# Shaping a minibinder against a Silvanigrellales deaminase-domain protein

The target is a CMP/dCMP-type deaminase domain-containing protein from Silvanigrellales.

Target sequence: MIERPPWDKYFIGIAEAVAKRSHDGETQVGVVIIDENKRILATGYNGFPPGCDDTTLPNLRPDKYPFMVHAEINAIAASRQDLRNSALYCTYSPCRDCAKAIITAGVKKVVFKTAYKNEDYEFVINFMRSCGIDVHQSS

The starting design is a helical minibinder of 79 residues: GSHRFMDDLSEAELRALFSSIARVLAFYVRSRSREDREDTIWALGRNFGDSKRRRERFLAFLRENRGEEAAAAFEELMQ

The two are predicted to dock like this:
């Protein structure tokens, strides 16, 4: 019997593949957003805004921060479809600003693989949950 | 309505939501940082808006489960 991966692991695997396109010299982040029928609505990786020549911009700390756009933001911005009731899969836990974008877009589920444990991590997880989002870490 | 999703929750689901909101509030109470304050206000406004009934229900939850400091902080932020 061929055993298919659980949906959460499957979509985290796709987010990991998306992350491989990131030009970030330190941390490559990938995102997949799906609808209720498991159809992909958008993907995104952390990178420079569309239309930028990403081979000429800084990609290491601290110089990269003015120019890099988070994977969650790129994925939300790339969507051509309504994101309400969608699920977002990310290779890393969202930051504070990305959490607000996720909530505002109407996303109902967030799954992340790696906890980015900075001083904001616990607040941001509880902040998303306090706005009705089902948030958990993938194995 | 800004609060209809709460009306659809079971009692267990509502307590879980209230616990999540209370944890956000507790982070603000401990840090007193501007950023935590602003984001906590954002979350409170989204959940309660100007519904006095829902604010009073959550306030009662805080007094029962977290104490008067949490309740006072909530009242301060909802001014």

The site on the target is mostly helical. It combines a hydrophobic patch (Ile103, Phe123, Phe127 and Cys131), a basic pair (Arg96 and Lys100) and a polar rim (Glu119, Glu122, Asn126, Arg129 and Ser130). The binder meets it with helices 1 and 2.

All structures and effects described here are predicted by models, and none has been checked by experiment. Each mutant is compared with its parent, the best design up to that point.

## Helix 1 and the polar rim

S20N+R23F is expected to hurt badly. In the parent, binder Ser20 lies against target Arg129 and Ser130, while binder Arg23 hydrogen-bonds to target Asn126. Asparagine needs more room than serine, and phenylalanine cannot make that hydrogen bond. The mutant has no reliable docked structure, however, so neither explanation can be checked.

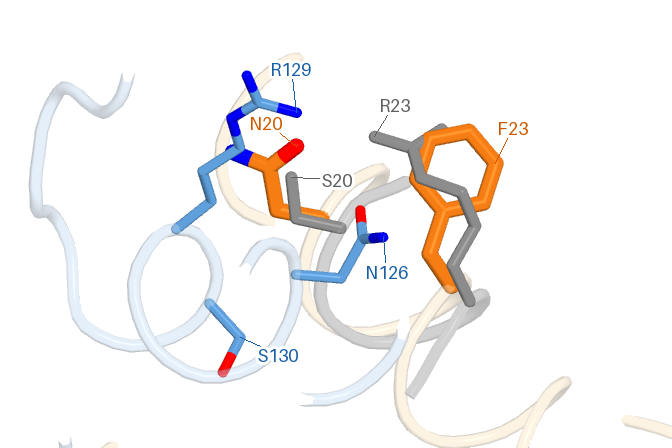
S20N+R23F near target Asn126, Arg129 and Ser130, with old side chains in gray, new ones in orange and target residues in blue. Each close-up shows one of several predicted models, with close polar atoms joined by dashes; the text counts only contacts that most of the models share.

With F18M+R23F, predicted affinity falls steeply. Binder position 18 makes no lasting contact with the target as either residue. Phe23 trades the hydrogen bond for packing against target Glu122 and Asn126, while binder Phe27 loses target Glu122 and binder Asp36 loses target Phe123. The new ring may disturb its neighbors, or Met18 may alter the binder's own packing.

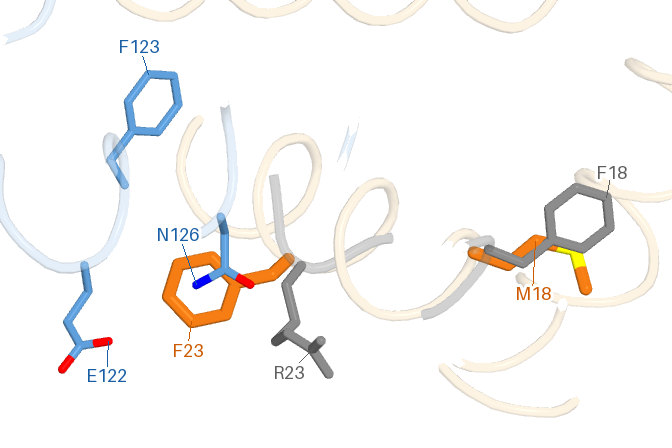
F18M+R23F, shown with target Glu122, Phe123 and Asn126.

L17R+N47V is predicted to be helpful. Binder Leu17 only rests against target Ser130, whereas Arg17 also hydrogen-bonds to its backbone and reaches target Gly132. On helix 2, Val47 gives up the bond from Asn47 to that same backbone and touches target Cys131, which binder Trp42 releases. A long donor at the rim and a nonpolar group beside cysteine both plausibly suit the site. Both mutations are carried forward.

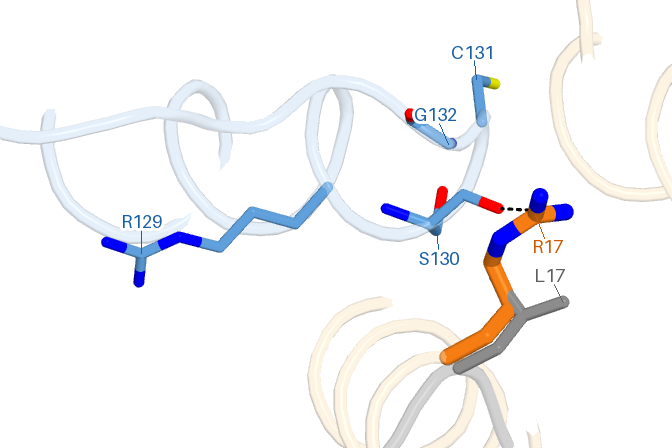
L17R beside target Arg129, Ser130, Cys131 and Gly132.

Predicted affinity falls with H3A+R17V+F27H. Binder Val17 keeps contact with target Ser130 but loses the hydrogen bond and the reach to Gly132. His27 retains target Phe123 but not Glu122, and binder Asp36 also leaves Phe123. Position 3 stays away from the target, although binder Phe5 now meets target Cys131 and Gly132. The lost contacts may outweigh that gain.

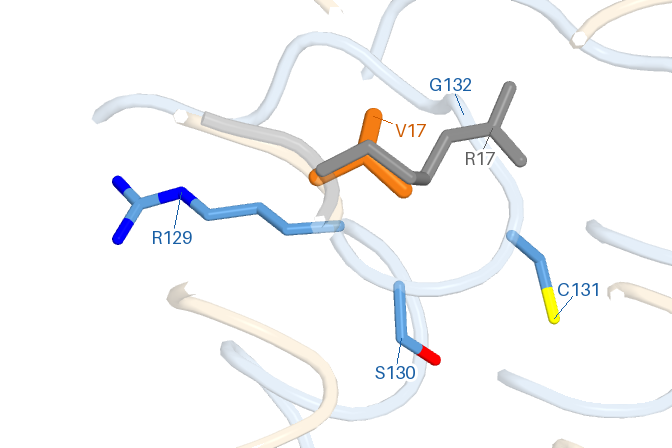
R17V and the target stretch from Arg129 to Gly132.

S20N+F27H is expected to hurt. Binder Asn20 touches target Arg129 and Ser130 just as serine does. As in the previous mutant, His27 lacks the contact with target Glu122, and binder Asp36 parts from target Phe123. The repetition suggests that histidine fits less well than phenylalanine in this parent, although Asn20 may contribute.

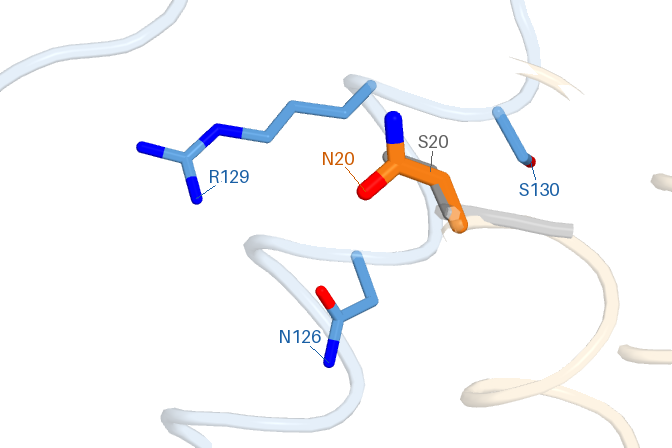
S20N next to target Asn126, Arg129 and Ser130.

## Helix 2 and the basic pair

E35K+D39E is predicted to be very harmful. Binder Glu35 forms a salt bridge with target Arg96, and lysine puts a like charge there instead. Glu39 preserves the bridges from Asp39 to target Arg96 and Lys100, but the longer acid approaches target Asp97 and leaves Phe127. Binder Val24 and Asp36 also lose target Phe127 and Phe123, respectively, so disturbed packing may matter as much as charge.

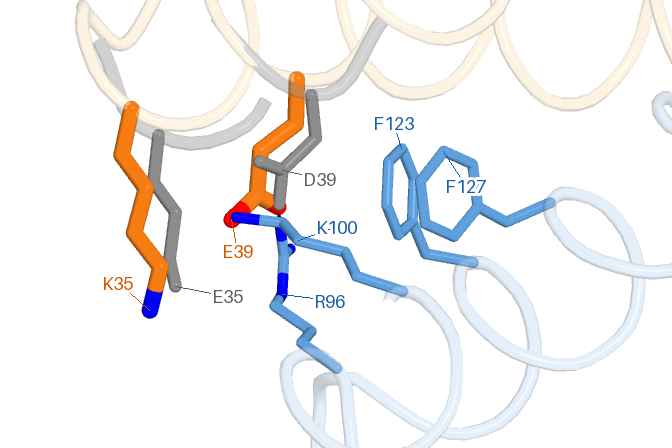
E35K+D39E with target Arg96, Lys100, Phe123 and Phe127.

For S20K+E35R+A43K, predicted affinity drops sharply, and no dependable complex emerges. In the parent, binder Ser20 touches target Arg129, Glu35 pairs with target Arg96, and Ala43 sits on target Phe127. The mutant could therefore place positive charges near two arginines and on a hydrophobic surface, but their separate costs are unknown.

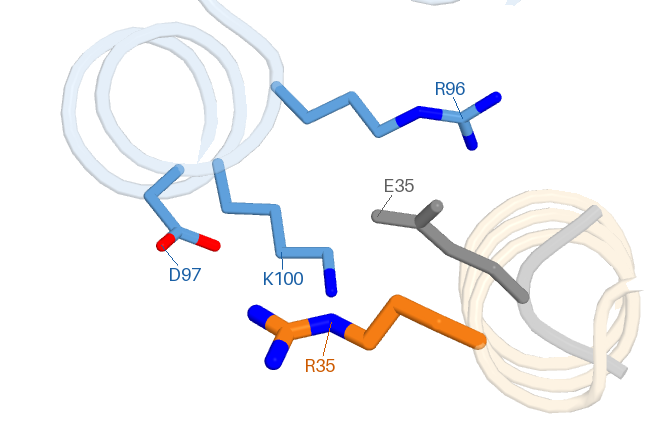
E35R near target Arg96, Asp97 and Lys100, with the mutant superimposed on the parent's pose.

## The aromatic center and its borders

S2T+V24A is expected to hurt severely, and the binder can no longer be placed with confidence. Binder Ser2 is a loop residue with no steady target contact, whereas Val24 nestles among target Phe123, Asn126 and Phe127. The likelier cause is that alanine, with two fewer carbons, leaves this central space underfilled.

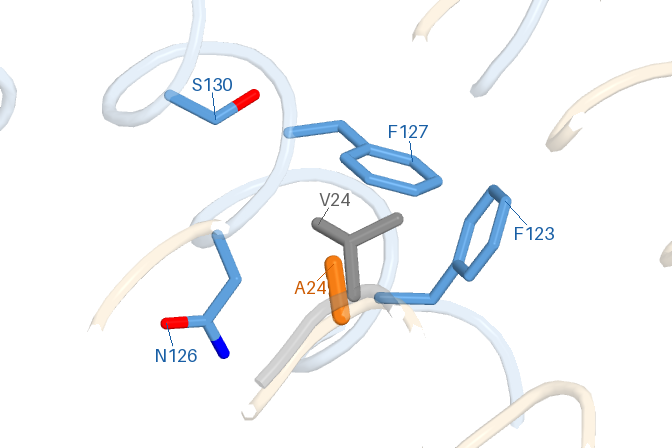
V24A among target Phe123, Asn126, Phe127 and Ser130.

A large fall in predicted affinity follows R17N+S20E+R46K, whose docking is uncertain. Asparagine is probably too short to reproduce the contacts of binder Arg17 with target Ser130 and Gly132. Glutamate adds bulk and charge where Ser20 meets the rim, and lysine alters the side chain lying on target Ile103. Any of these could contribute.

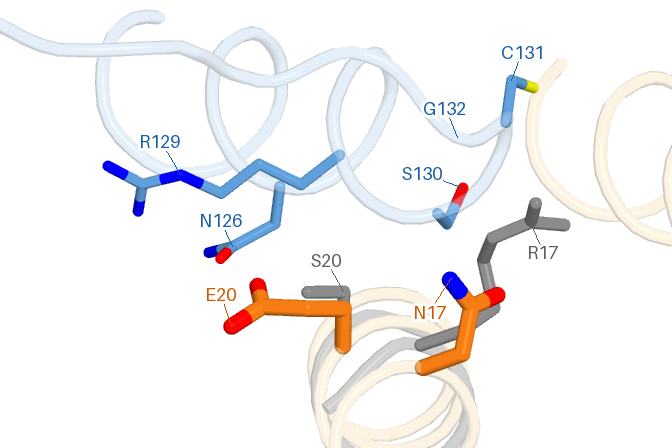
R17N+S20E alongside target Asn126, Arg129, Ser130 and Gly132.

S20T+V24S is predicted to be strongly harmful. Binder Thr20 keeps the partners of serine, but the small, polar Ser24 only grazes target Phe123, Asn126, Phe127 and Ser130. Binder Arg17 also stops packing against target Ser130, and binder Asp36 approaches the like charge of target Asp120. Together with the alanine mutant, this suggests that position 24 needs nonpolar bulk.

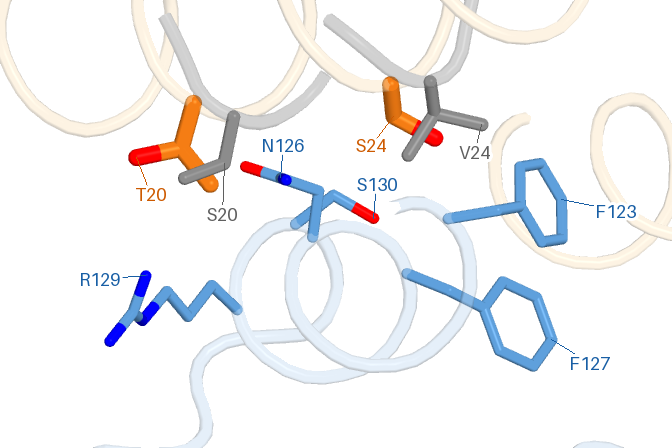
S20T+V24S facing target Phe123, Asn126, Phe127, Arg129 and Ser130.

With F27Y+A43M+R46G, predicted affinity rises. Binder Tyr27 stays on target Phe123 and exchanges contact with Glu122 for a hydrogen bond to the backbone of target Glu119. Met43 spans target Phe127 and Ser130, where alanine reaches only the ring, while Gly46 gives up target Ile103. Binder Ser20 and Ile21 gain backbone hydrogen bonds to target Ser130 as Arg17 loses its bond there. Fuller packing and the new bonds may explain the gain, and all three mutations enter the parent.

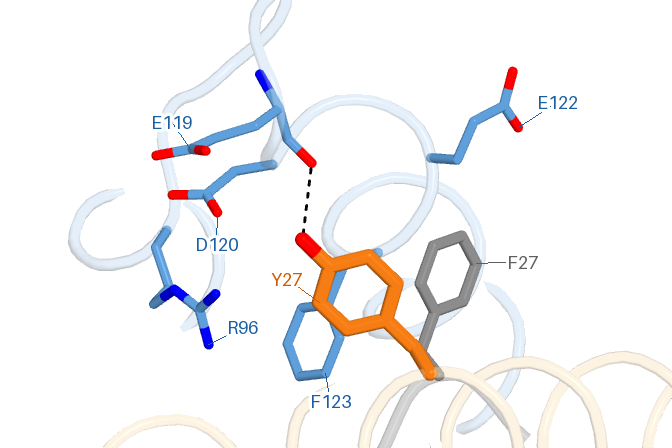
F27Y with target Glu119, Glu122 and Phe123.

## Around target Arg96 and Phe123

E35Y+T40Y is expected to hurt greatly, and it yields no trustworthy binding geometry. Tyr35 cannot keep the salt bridge from binder Glu35 to target Arg96. Binder Thr40 only brushes target Phe123, but a light contact need not mean there is room for a ring, so crowding is also possible.

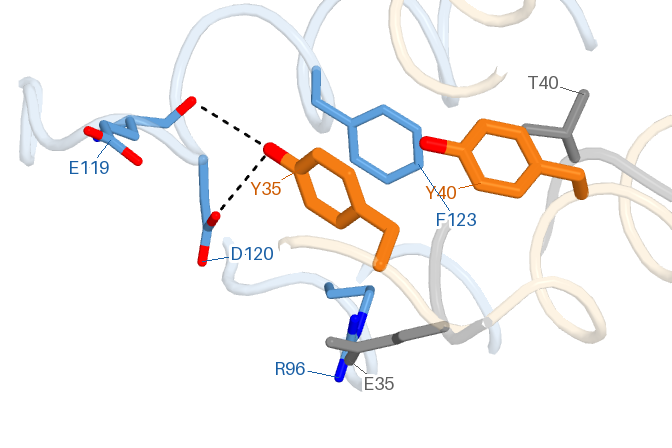
E35Y+T40Y near target Arg96, Glu119, Asp120 and Phe123.

Predicted affinity plunges with D39F+M43G, leaving the complex undefined. Binder Asp39 bridges target Arg96 and Lys100 while touching Phe123 and Phe127, and phenylalanine cannot replace its charge. Glycine removes the packing of binder Met43 against target Phe127 and Ser130 and may loosen helix 2. Both losses could matter.

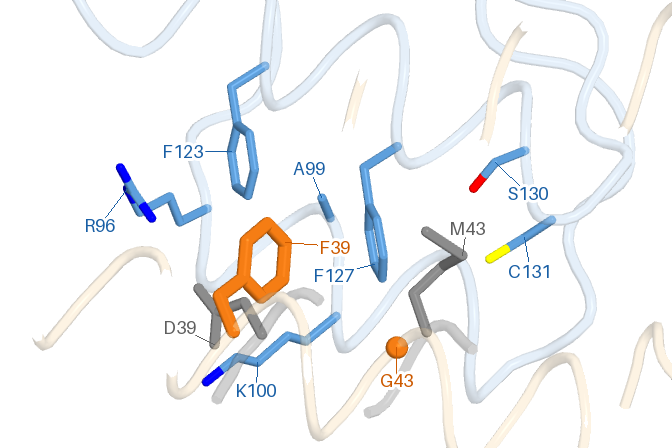
D39F+M43G with target Arg96, Lys100, Phe123, Phe127 and Ser130.

Y27F+E35H+D36G is predicted to be very harmful, with no settled placement on the target. It removes the hydroxyl of binder Tyr27 and two binder acids that pair with target Arg96. Because Phe27 serves in earlier parents, suspicion falls more on the lost charges, or on a flexible glycine within helix 2.

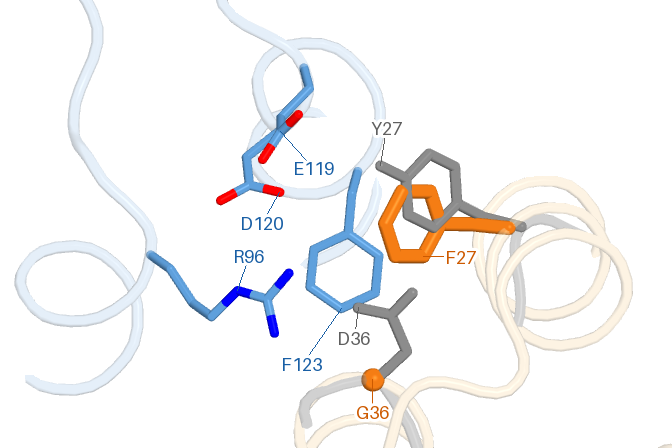
Y27F+D36G beside target Arg96, Glu119, Asp120 and Phe123.

F5L+R17K+E35D is expected to hurt substantially. In the parent, binder Phe5 has no steady target contact, Arg17 lies on target Ser130 and Gly132, and Glu35 pairs with target Arg96. Every charge is conserved, so shape or reach may be at issue, but without a reliable complex the contacts do not explain the loss.

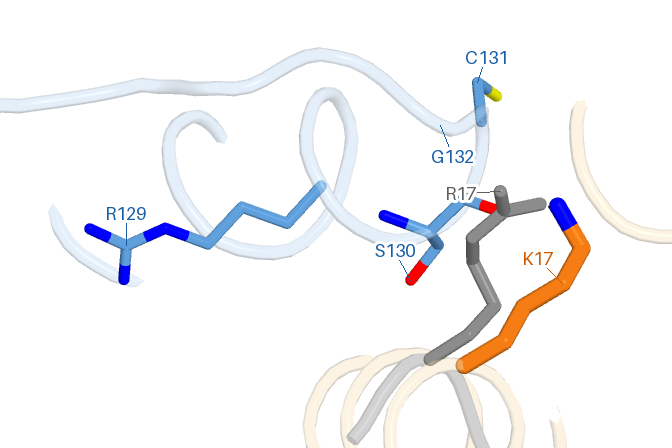
R17K next to target Arg129, Ser130, Cys131 and Gly132.

## Across the two-helix face

Predicted affinity rises with R23F+Y27H. In this parent, binder Arg23 touches target Asn126 without a hydrogen bond, and Phe23 covers both Asn126 and Glu122. His27 keeps target Phe123 but loses the bond to Glu119, while binder Ser20 gains one to target Asn126. Both mutations are kept.

Phe23 and His27 each appear in earlier, poorer mutants, so context seems to matter. Replacing Arg23 now costs no hydrogen bond, and Phe23 may supply the contact with target Glu122 that His27 lacks.

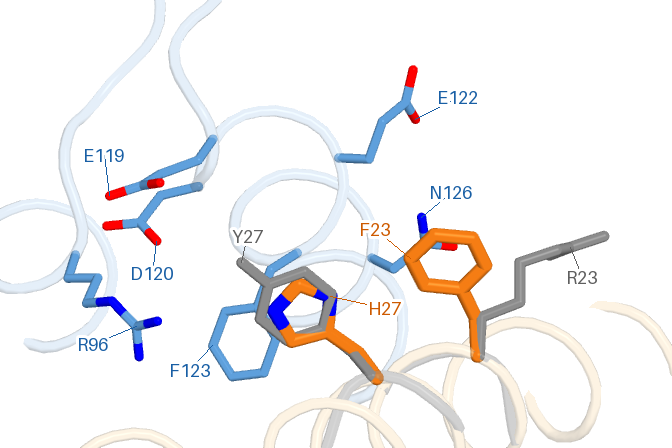
R23F+Y27H with target Glu119, Glu122, Phe123 and Asn126.

H3Y+M43L+A70L is predicted to be harmless but no improvement, so the parent stays. Binder Leu43 touches target Phe127 and Ser130 as methionine does, suggesting that either nonpolar chain serves. Tyr3 reaches target Ile103 and Cys131, but binder Val47 loses Cys131, perhaps offsetting the gain. Binder position 70 remains outside the interface.

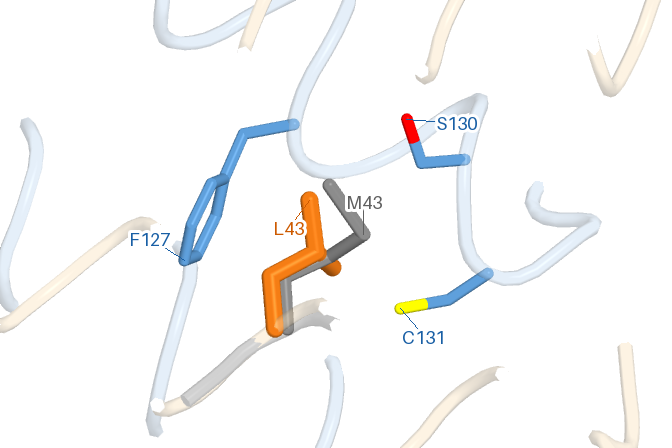
M43L against target Phe127, Ser130 and Cys131.

H3Y+E35R leaves predicted affinity about level and is not retained. Binder Arg35 still lies against target Arg96, although a like charge replaces the salt bridge, and binder Tyr3 gains target Cys131. Either this bridge is dispensable or the tyrosine compensates. Earlier losses involving position 35 therefore cannot simply be blamed on it.

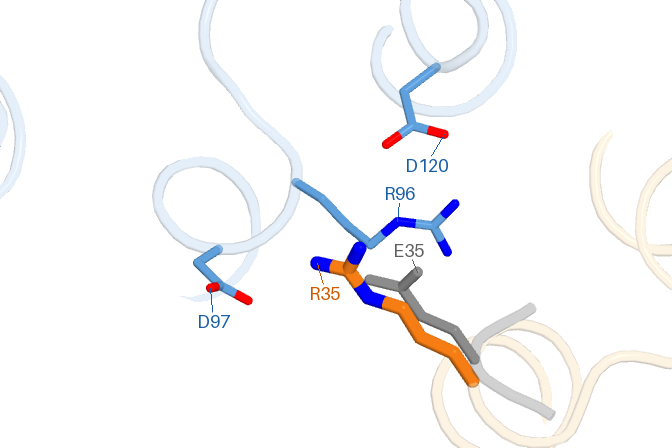
E35R beside target Arg96, Asp97 and Asp120.

R4K+I21E+D39E is expected to hurt badly, and no convincing complex forms. Binder Arg4 has no steady target contact. Glu21 introduces charge where the nonpolar Ile21 meets target Ser130, and Glu39 lengthens the acid that bridges target Arg96 and Lys100. Both mutants containing Glu39 fare poorly, hinting that length matters, though neither isolates it.

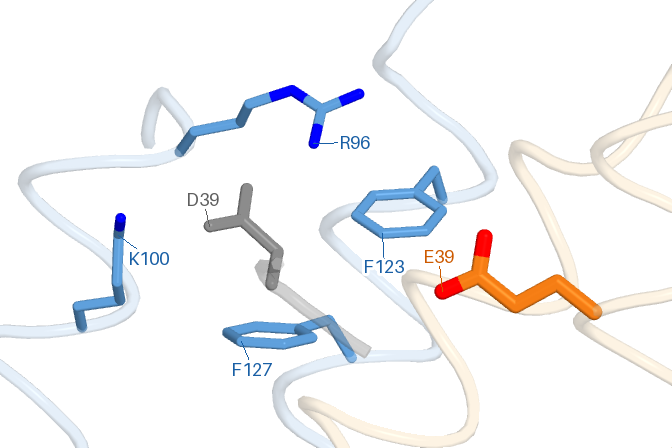
D39E near target Arg96, Lys100, Phe123 and Phe127, with the mutant superimposed on the parent's pose.

## The interface as a whole

The best design carries L17R+R23F+F27H+A43M+R46G+N47V, and its predicted affinity is far above that of the start.

Final sequence: GSHRFMDDLSEAELRARFSSIAFVLAHYVRSRSREDREDTIWMLGGVFGDSKRRRERFLAFLRENRGEEAAAAFEELMQ

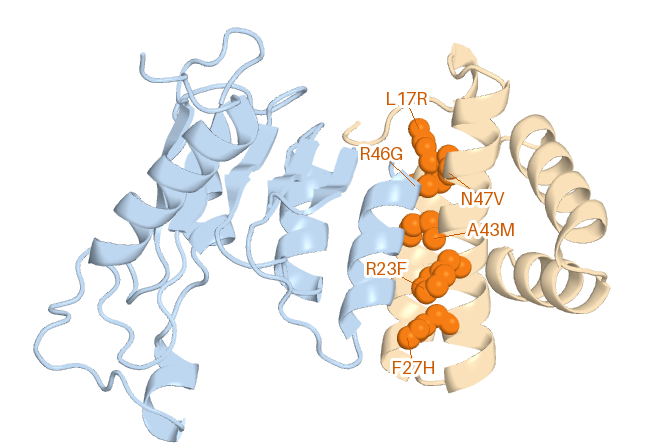
The final complex, with the target in pale blue, the binder in pale orange and side chains that differ from the start as orange spheres.

The predictions favor nonpolar cover for the target's hydrophobic patch. Binder Val24 sits on target Phe123 and Phe127, methionine or leucine at 43 covers Phe127, and Val47 meets target Cys131. Binder Trp42, which is never varied, lies across target Lys100, Ile103 and Phe127.

Opposite the basic pair, they favor acids, with binder Asp39 bridging target Arg96 and Lys100 and binder Asp36 pairing with Arg96. Binder Glu35 appears more negotiable. Along the rim, they favor a long arginine at binder position 17, a small serine at 20, a nonpolar isoleucine at 21, and Phe23 together with His27.

Because every mutant combines changes, these preferences are inferences. The changes to avoid appear to be shrinking binder Val24, enlarging Ser20, placing charge at 21 or 43, lengthening or neutralizing Asp39, and removing the acids at 35 and 36 together.